# An antibody Fv against isochorismatase

Let's begin with the starting design, an antibody Fv modelled against the isochorismatase of *Thiopseudomonas alkaliphila*. Every structure and binding outcome here came from computation rather than experiment.

The target: MLMTAEQSLLLLIDMQDKLVAAVDQPQQLVANCQWLLKLSQLLKVPIAATEQYAKGIGPTVAALQPYLEQVTVVDKTVFSCLASADFSQHYPLAQYQQFVLCGIEAHACILQTALQLLAQNKQVFVVVDSISARQPQDTHYALQRMQQQGAVLVTKEMVGFEWLRDAKHPAFKTFSQEFLR

The starting Fv: VH: DVQLQESGPSLVKPSQTLSLTCSVTGDSVDDQKWSWIRKFPGNRLEYMGYVGYDDYTSYNPSLKSRISITRDTSKNQYYLDLNSVTTEDTATYYCANLKFEYWGQGTLVTVSA VL: DIVLTQSPATLSVTPGNSVSLSCRASQSIGIVVHWYQQKSHESPRLLIKYASNLMSGIPSRFSGSGSGTDFTLSINSVETEDFGMYFCQQTFRKPFTFGGGTKLEIK

Predicted structure:
């Protein structure tokens, strides 16, 4: 199944500065998440964002904040976003069919969210170049487990091309010039 | 019980800075995100912004960098500064947590020459 | 900014009758609408979160419904303590915005 802009929710999970500092390739992770947020704004795809225990851990990395200015960030202490009453009330599952996941950690909040979305018969796309964990081995086995359960592993450029669908799309010139460099 | 109380001047002259304090009791100012809201004559409510964890701030774009919201954890207070006020800033100002569950009683600030 | 339009501006009702207050959003906001009551000389009081979730301590005669762009606050068998201003608010996107209010008054 191809991703469609109309059915997608981009879900940015727990990209908080204190957590990001400890994961594998944190600068590339932030750059790729930023790329996805900019893409979602360009194509008017809704963005959901979460923070894990923000009272103790702190806010989302500064580099991503400009792209979240209009986004209500949901604070949670549970690992799966779906286990959060606040998240479920803000983003009711009935309104979204395709969930495009990025953020951290691959084997914790990402994994549990992906598996619970799949259990609810949702289409889950995991953006593999836009997730991370403290140990690369945790990312590796988390991706394997999610894929075995029906998650679709994609890269950020697959997201861009599938949402656009056509080089004649009004936003394609901007995409080509600003995103494909 | 969480209680909020606004304090500050009731009269401010145009071009000056409006400065208000919210005193928080029954909770630590470290433990929530804290907002300012104002109600204009004619019953229009406007969300102004908040200060949150690690002093993160988010402001209503309508206030165009005139606004500053800060906090002082040692005094258990947070503050509103609104620069370069005009008569259009005359309103009742409320402090509230960001979930809008706890509100102060409100303080009327009149901007007049 | 998301504009919330409340109607009617004023609603006169005899105590014991039921009323419905309307809030319409300029774009879809899912269910992320909250309702407040404000009586004269008081702060706003949160009644309902997320279109339909009644806050603790709020009488069961209050209820909310709706999704997308059209939302309703209903009061079954209005009591004299219910007169005042009612506001809807969205927190779906920043900046958070309020409706213009509905004044509920005695007929």
């Amino acid at each position: 199944m191809l991703m469609t802009a109309e059915q997608s929710l981009l879900l940015l999970i727990d990209m908080q500065d204190k957590l990001v500092a400890a994961v594998d390739q944190p600068q590339q992770l932030v750059a790729n998440c930023q790329w996805l947020l900019k893409l979602s704004q360009l194509l008017k795809v809704p963005i959901a964002a979460t923070e894990q225990y923000a009272k103790g851990i702190g806010p989302t990395v500064a580099a991503l904040q400009p792209y979240l200015e209009q986004v209500t960030v949901v604070d949670k202490t549970v690992f799966s976003c779906l286990a959060s009453a606040d998240f479920s009330q803000h983003y009711p599952l009935a309104q979204y069919q395709q969930f495009v996941l990025c953020g951290i950690e691959a084997h914790a909040c990402i994994l549990q969210t992906a598996l619970q979305l799949l259990a609810q018969n949702k289409q889950v796309f995991v953006v593999v170049d836009s997730i991370s964990a403290r140990q690369p081995q945790d990312t590796h086995y988390a991706l394997q487990r999610m894929q075995q359960q029906g998650a679709v592993l994609v890269t950020k450029e697959m997201v861009g091309f599938e949402w656009l669908r056509d080089a004649k799309h009004p936003a394609f010139k901007t995409f080509s010039q600003e995103f494909l460099r | 019980d969480v209680q909020l109380q606004e304090s500050g001047p009731s009269l401010v002259k145009p071009s000056q800075t409006l400065s208000l304090t919210c005193s928080v009791t029954g909770d630590s100012v470290d433990d929530q995100k804290w907002s300012w809201i104002r109600k204009f004559p004619g019953n229009r409510l406007e969300y102004m912004g908040y200060v949150g964890y690690d002093d993160y701030t988010s402001y209503n774009p309508s206030l165009k960098s005139r606004i500053s919201i800060t906090r002082d954890t040692s005094k258990n207070q947070y503050y509103l500064d609104l620069n370069s006020v005009t008569t259009e800033d005359t309103a009742t100002y409320y402090c509230a947590n960001l979930k809008f569950e706890y509100w102060g009683q409100g303080t009327l600030v009149t901007v007049s020459a | 900014d998301i504009v919330l339009t409340q109607s009617p501006a004023t609603l006169s009702v005899t105590p014991g009758n039921s009323v419905s207050l309307s809030c319409r959003a300029s774009q879809s906001i899912g269910i992320v609408v909250h309702w407040y009551q404000q009586k004269s000389h008081e702060s706003p009081r949160l009644l309902i979160k997320y279109a339909s979730n009644l806050m603790s301590g709020i009488p069961s005669r209050f209820s909310g419904s709706g999704s997308g762009t059209d939302f309703t606050l209903s009061i079954n068998s209005v009591e004299t303590e219910d007169f005042g201003m009612y506001f809807c608010q969205q927190t779906f996107r920043k900046p958070f915005t309020f409706g213009g209010g509905t004044k509920l008054e005695i007929k």

I'll mark binder residues H: for the heavy chain and L: for the light, and leave target residues unprefixed. Numbering is sequential along each chain, not by an antibody scheme.

On the heavy side, H:D31 formed a salt bridge with K55, and H:Y53 lay against A54 and K55 in a target helix. H:D54 rested on P59, while H:Y56 hydrogen-bonded to Q65.

On the light side, L:I31, L:V32 and L:Y50 covered a patch comprising Q89, H90 and P92. CDR-L3 made hydrogen bonds through its backbone: L:T91 to T72 and H90, L:F92 to T72, and L:K94 to Q70. L:R93 also bonded to Q70.

## The P92 edge and CDR-H3

With L:G30->H, our first candidate, predicted association with the target seemed to improve. This CDR-L1 glycine had only grazed Q95, whereas histidine reached P92. Laying a ring against proline plausibly buried surface that glycine left open. This became the current lead.

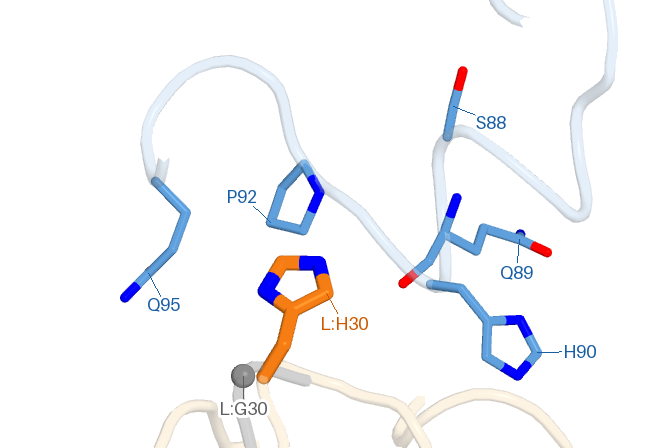
Here is L:G30->H near target S88, Q89, H90, P92 and Q95, with the old residue gray, the new one orange and the target's residues blue. The close-ups each come from a single predicted structure, whose polar contacts are dashed; some don't hold up in repeat predictions, and the text doesn't count them.

Next came H:E101->D, and the calculation gave reason to expect binding neither stronger nor weaker. Neither acid made lasting contact from this CDR-H3 position, so shortening the side chain presumably changed little. The mutation was not kept.

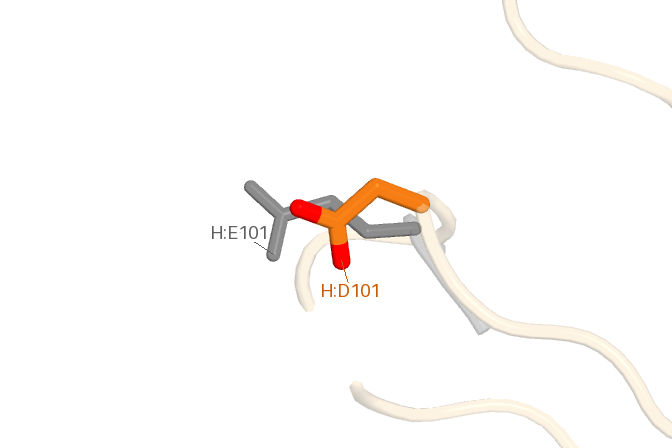
This is H:E101->D, with no target residue close enough to draw.

## The heavy chain along K55, P59 and Q65

The H:Y53->W variant was a weaker predicted binder than the current lead, and was dropped. Tryptophan still lay against A54 and K55, but its CDR-H2 neighbour H:D54 lost a salt bridge that it made with K18 in the lead. Perhaps the larger ring nudged the loop.

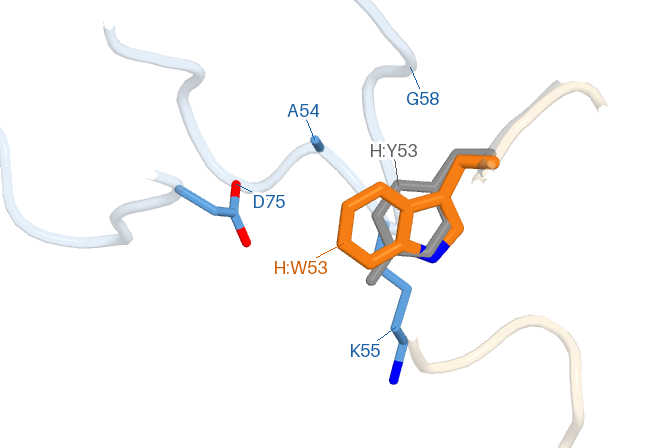
Here H:Y53->W appears with target A54, K55, G58 and D75.

The candidate pairing H:D31->N with H:Y56->F was computed to be affinity-enhancing. In CDR-H1, asparagine stayed against K55, trading the salt bridge for a hydrogen bond. In CDR-H2, phenylalanine remained on P59 and Q65 but gave up tyrosine's hydrogen bond to Q65. Why might that help? Charges and hydroxyls are costly to strip of water, and their bonds may not have repaid that cost. We can't credit either mutation alone; both entered the current lead.

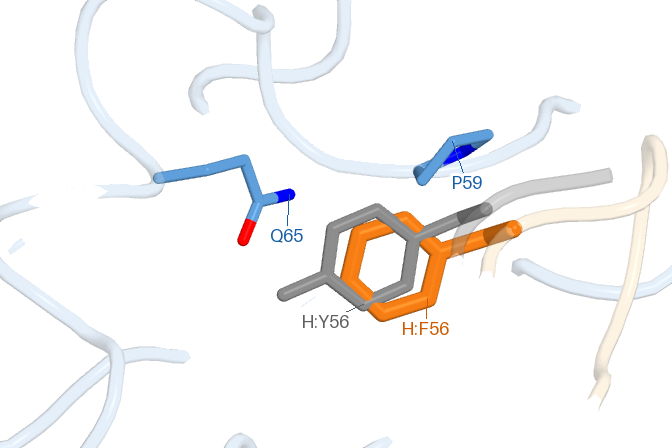
This view shows H:Y56->F beside target P59 and Q65.

Introduced together, H:D54->N and L:F96->Y conserved the predicted affinity. Asparagine kept contact with P59 but lost the K18 salt bridge. In CDR-L3, tyrosine leaned on T72 and hydrogen-bonded to it, where phenylalanine had merely brushed it. Loss and gain may have cancelled, or both may have mattered little. The lead stayed as it was.

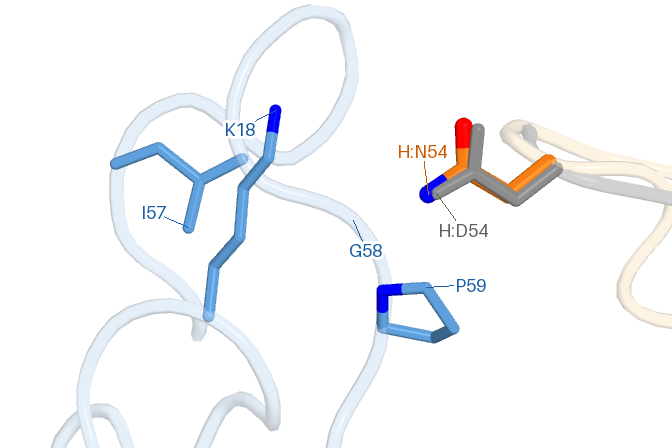
Here is H:D54->N among target K18, I57, G58 and P59.

## The light chain along Q70, T72 and Q89

It seemed that L:R93->M with L:F96->Y left modelled affinity where it was. Methionine in CDR-L3 preserved arginine's packing against Q70 without its hydrogen bond, while tyrosine again bonded to T72. This may have been another even trade, and neither mutation was carried forward.

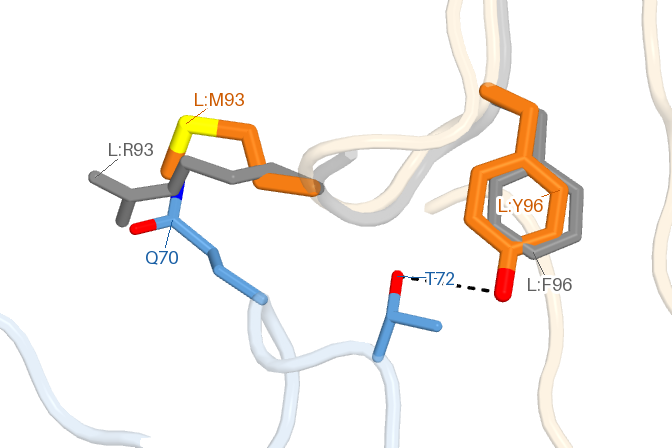
Here L:R93->M and L:F96->Y appear with target Q70 and T72.

With H:F56->L, L:H30->I, L:T91->H and L:F96->Q, predicted association deteriorated sharply. H:L56 still met P59 and Q65, and L:H91 kept the backbone bonds while pressing on T72. But the lead's L:H30 by now touched P92, Q95 and target Y96, hydrogen-bonding to the last, and isoleucine lost that tyrosine altogether. L:Q96 found no stable partner.

Elsewhere, the H:D54 salt bridge, the L:F92 bond to T72 and the L:R93 packing on Q70 disappeared, although H:K99 gained a salt bridge to D86 and L:K94 engaged V71. I'd infer that CDR-L3 shifted, without blaming any single mutation. The candidate was discarded.

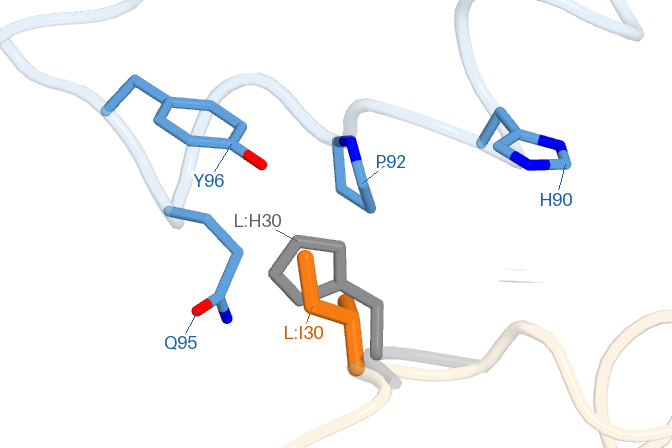
This is L:H30->I beside target H90, P92, Q95 and Y96.

For H:F56->T, L:H30->N, L:I31->K and L:F92->T together, there was reason to expect much weaker binding. H:T56 reached P59 but no longer Q65. L:N30 stayed on P92 and bonded to Q95 and the H90 backbone, but lost target Y96. L:K31 scarcely met Q89, where isoleucine had packed. L:T92 retained the backbone bond to T72, while the H:D54 salt bridge vanished. New polar bonds apparently could not make up for these losses, and the lead stood.

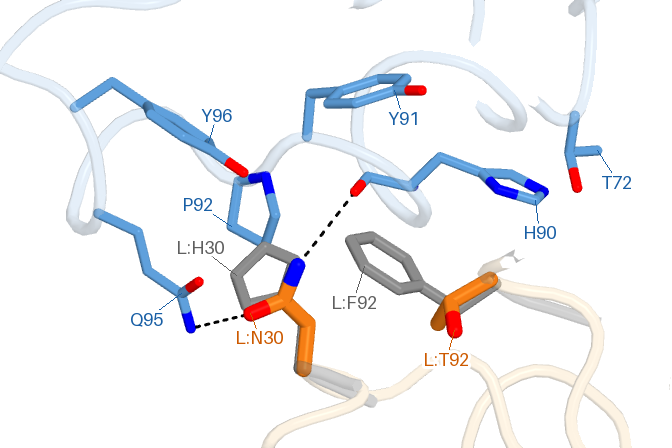
Here are L:H30->N and L:F92->T with target T72, H90, Y91, P92, Q95 and Y96.

The variant carrying H:D54->N, L:I31->T, L:Y50->G and L:F96->Y was a stronger predicted binder than the current lead, and replaced it. L:T31 hydrogen-bonded to Q89, where isoleucine had only packed. In CDR-L2, glycine gave up tyrosine's contacts with Q89 and H90 and bonded to Q89 through its backbone. L:V32 settled against Q89 too. Meanwhile H:N54 kept P59 and lost K18, and L:Y96 only skimmed T72.

Remember that H:D54->N with L:F96->Y had made no clear difference earlier. That points toward the mutations around Q89, though it doesn't separate them. Removing a bulky ring may have let this glutamine's amide reach polar partners.

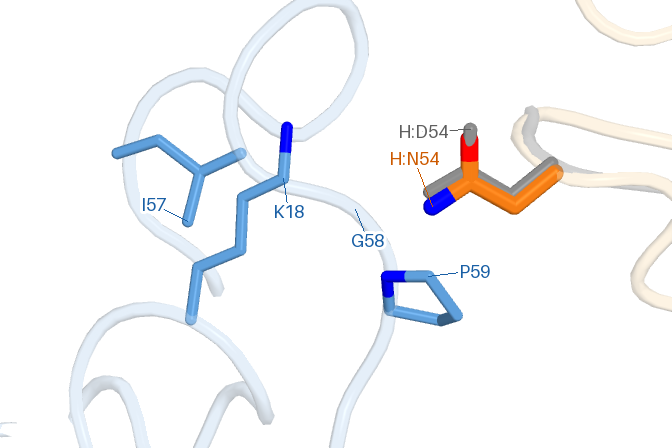
This view shows H:D54->N with target K18, I57, G58 and P59.

## Across both chains, from K55 to H90

The pair H:N54->S and L:F92->R was computed to be affinity-lowering, and was set aside. Serine only grazed G58 and P59, where asparagine had rested on the proline. Arginine kept the T72 bond and H90 contact, adding a bond to the H90 backbone and packing against Y91. However, L:H30 lost its packing against target Y96, as did L:R93 against Q70. Arginine's gains may have come at its neighbours' expense, or serine may simply have been too small.

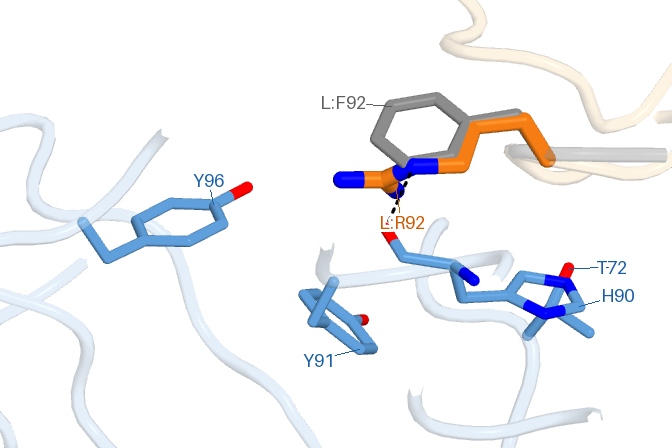
Here is L:F92->R near target T72, H90, Y91 and Y96.

Introduced into the lead, H:D30->G and L:Y96->M severely compromised predicted affinity. The CDR-H1 aspartate had lightly touched K55, and the tyrosine T72; neither replacement held a contact. Such faint contacts don't explain so large a drop. Glycine may have loosened its loop, or the aromatic ring may have supported CDR-L3. Neither mutation was retained.

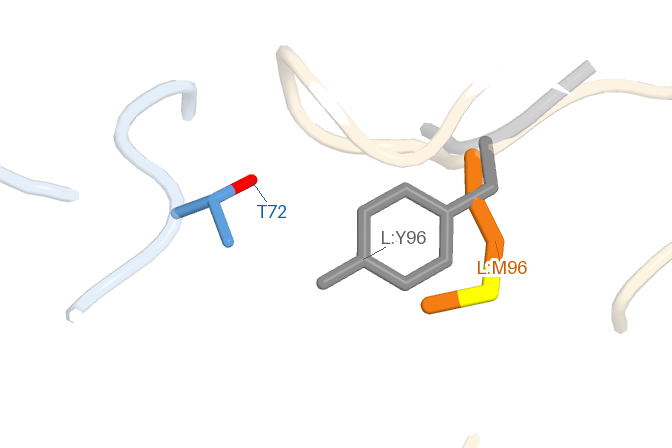
This is L:Y96->M beside target T72.

It seemed that H:N54->G, L:H30->N, L:T31->I and L:R93->M left modelled affinity lower. Glycine let go of P59. L:N30 kept P92 and the lead's bond to the H90 backbone, but lacked histidine's reach to target Q95 and Y96. L:I31 and L:M93 touched Q89 and Q70, respectively, without hydrogen bonding, and L:G50 lost its Q89 bond too. Any of these losses could have contributed, and the lead was unchanged.

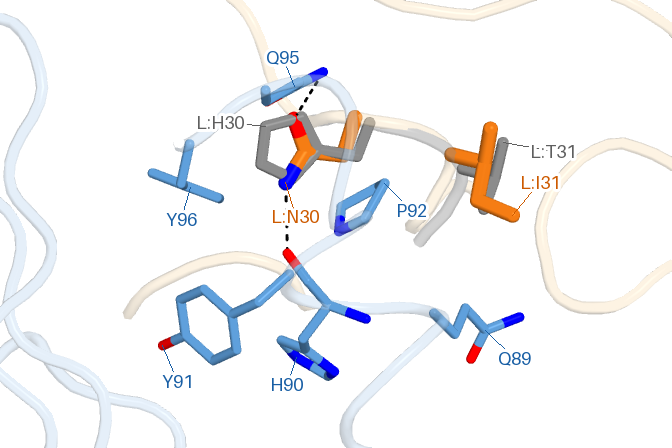
Here L:H30->N and L:T31->I appear with target Q89, H90, Y91, P92, Q95 and Y96.

With H:Y53->M, predicted association deteriorated greatly, so tyrosine stayed. Methionine held K55 but lost A54, and across the interface L:R93 came away from Q70. Recall that tryptophan also fared worse here. Together, these results suggest that the site suited tyrosine's particular size and shape.

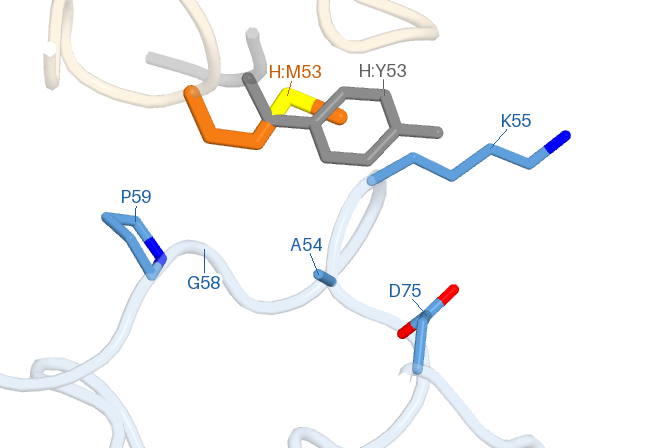
This view shows H:Y53->M among target A54, K55, G58, P59 and D75.

The reversion L:Y96->F was computed to be affinity-preserving. Either ring made only glancing contact with T72, which suggests the hydroxyl was dispensable. The current lead kept its tyrosine.

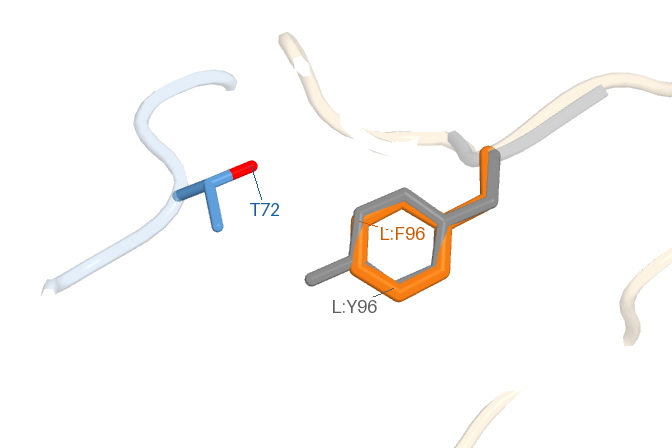
Here is L:Y96->F next to target T72.

## The whole interface

The best design overall carried H:D31->N, H:D54->N, H:Y56->F, L:G30->H, L:I31->T, L:Y50->G and L:F96->Y. Its predicted binding was far better than the start's, and its interface was modelled with confidence.

The final Fv: VH: DVQLQESGPSLVKPSQTLSLTCSVTGDSVDNQKWSWIRKFPGNRLEYMGYVGYNDFTSYNPSLKSRISITRDTSKNQYYLDLNSVTTEDTATYYCANLKFEYWGQGTLVTVSA VL: DIVLTQSPATLSVTPGNSVSLSCRASQSIHTVVHWYQQKSHESPRLLIKGASNLMSGIPSRFSGSGSGTDFTLSINSVETEDFGMYFCQQTFRKPYTFGGGTKLEIK

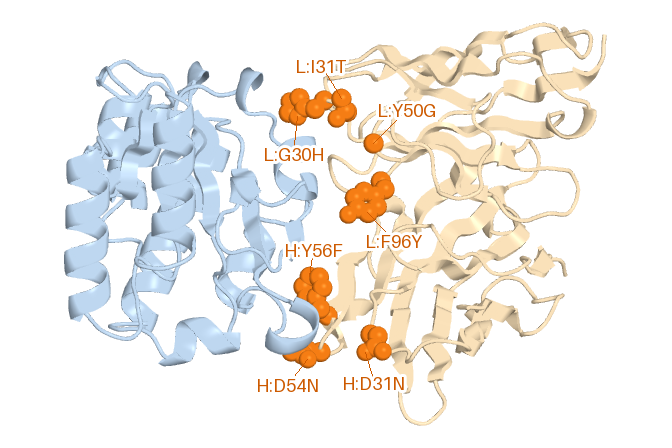
This is the whole final complex, with the target pale blue, the binder pale orange and side chains that differ from the start as orange spheres.

So what did this target want? On the heavy side, the predictions favored H:Y53 against A54 and K55, H:F56 across P59 and Q65, and enough side chain at H:54 to reach P59. Neutral amides served at H:31 and H:54, so salt bridges to K55 and K18 appeared unnecessary.

On the light side, they favored histidine at L:30 against P92, and small residues, L:T31 and L:G50, hydrogen-bonding to Q89 with L:V32 alongside. CDR-L3 held Q70, T72 and H90 largely through its backbone, and either phenylalanine or tyrosine served at L:96.

The predictions argued most directly against tryptophan or methionine at H:53. More tentatively, because those mutations came in groups, they disfavored glycine at H:30, very small residues at H:54, and giving up the rings at H:56, L:30, L:92 or L:96.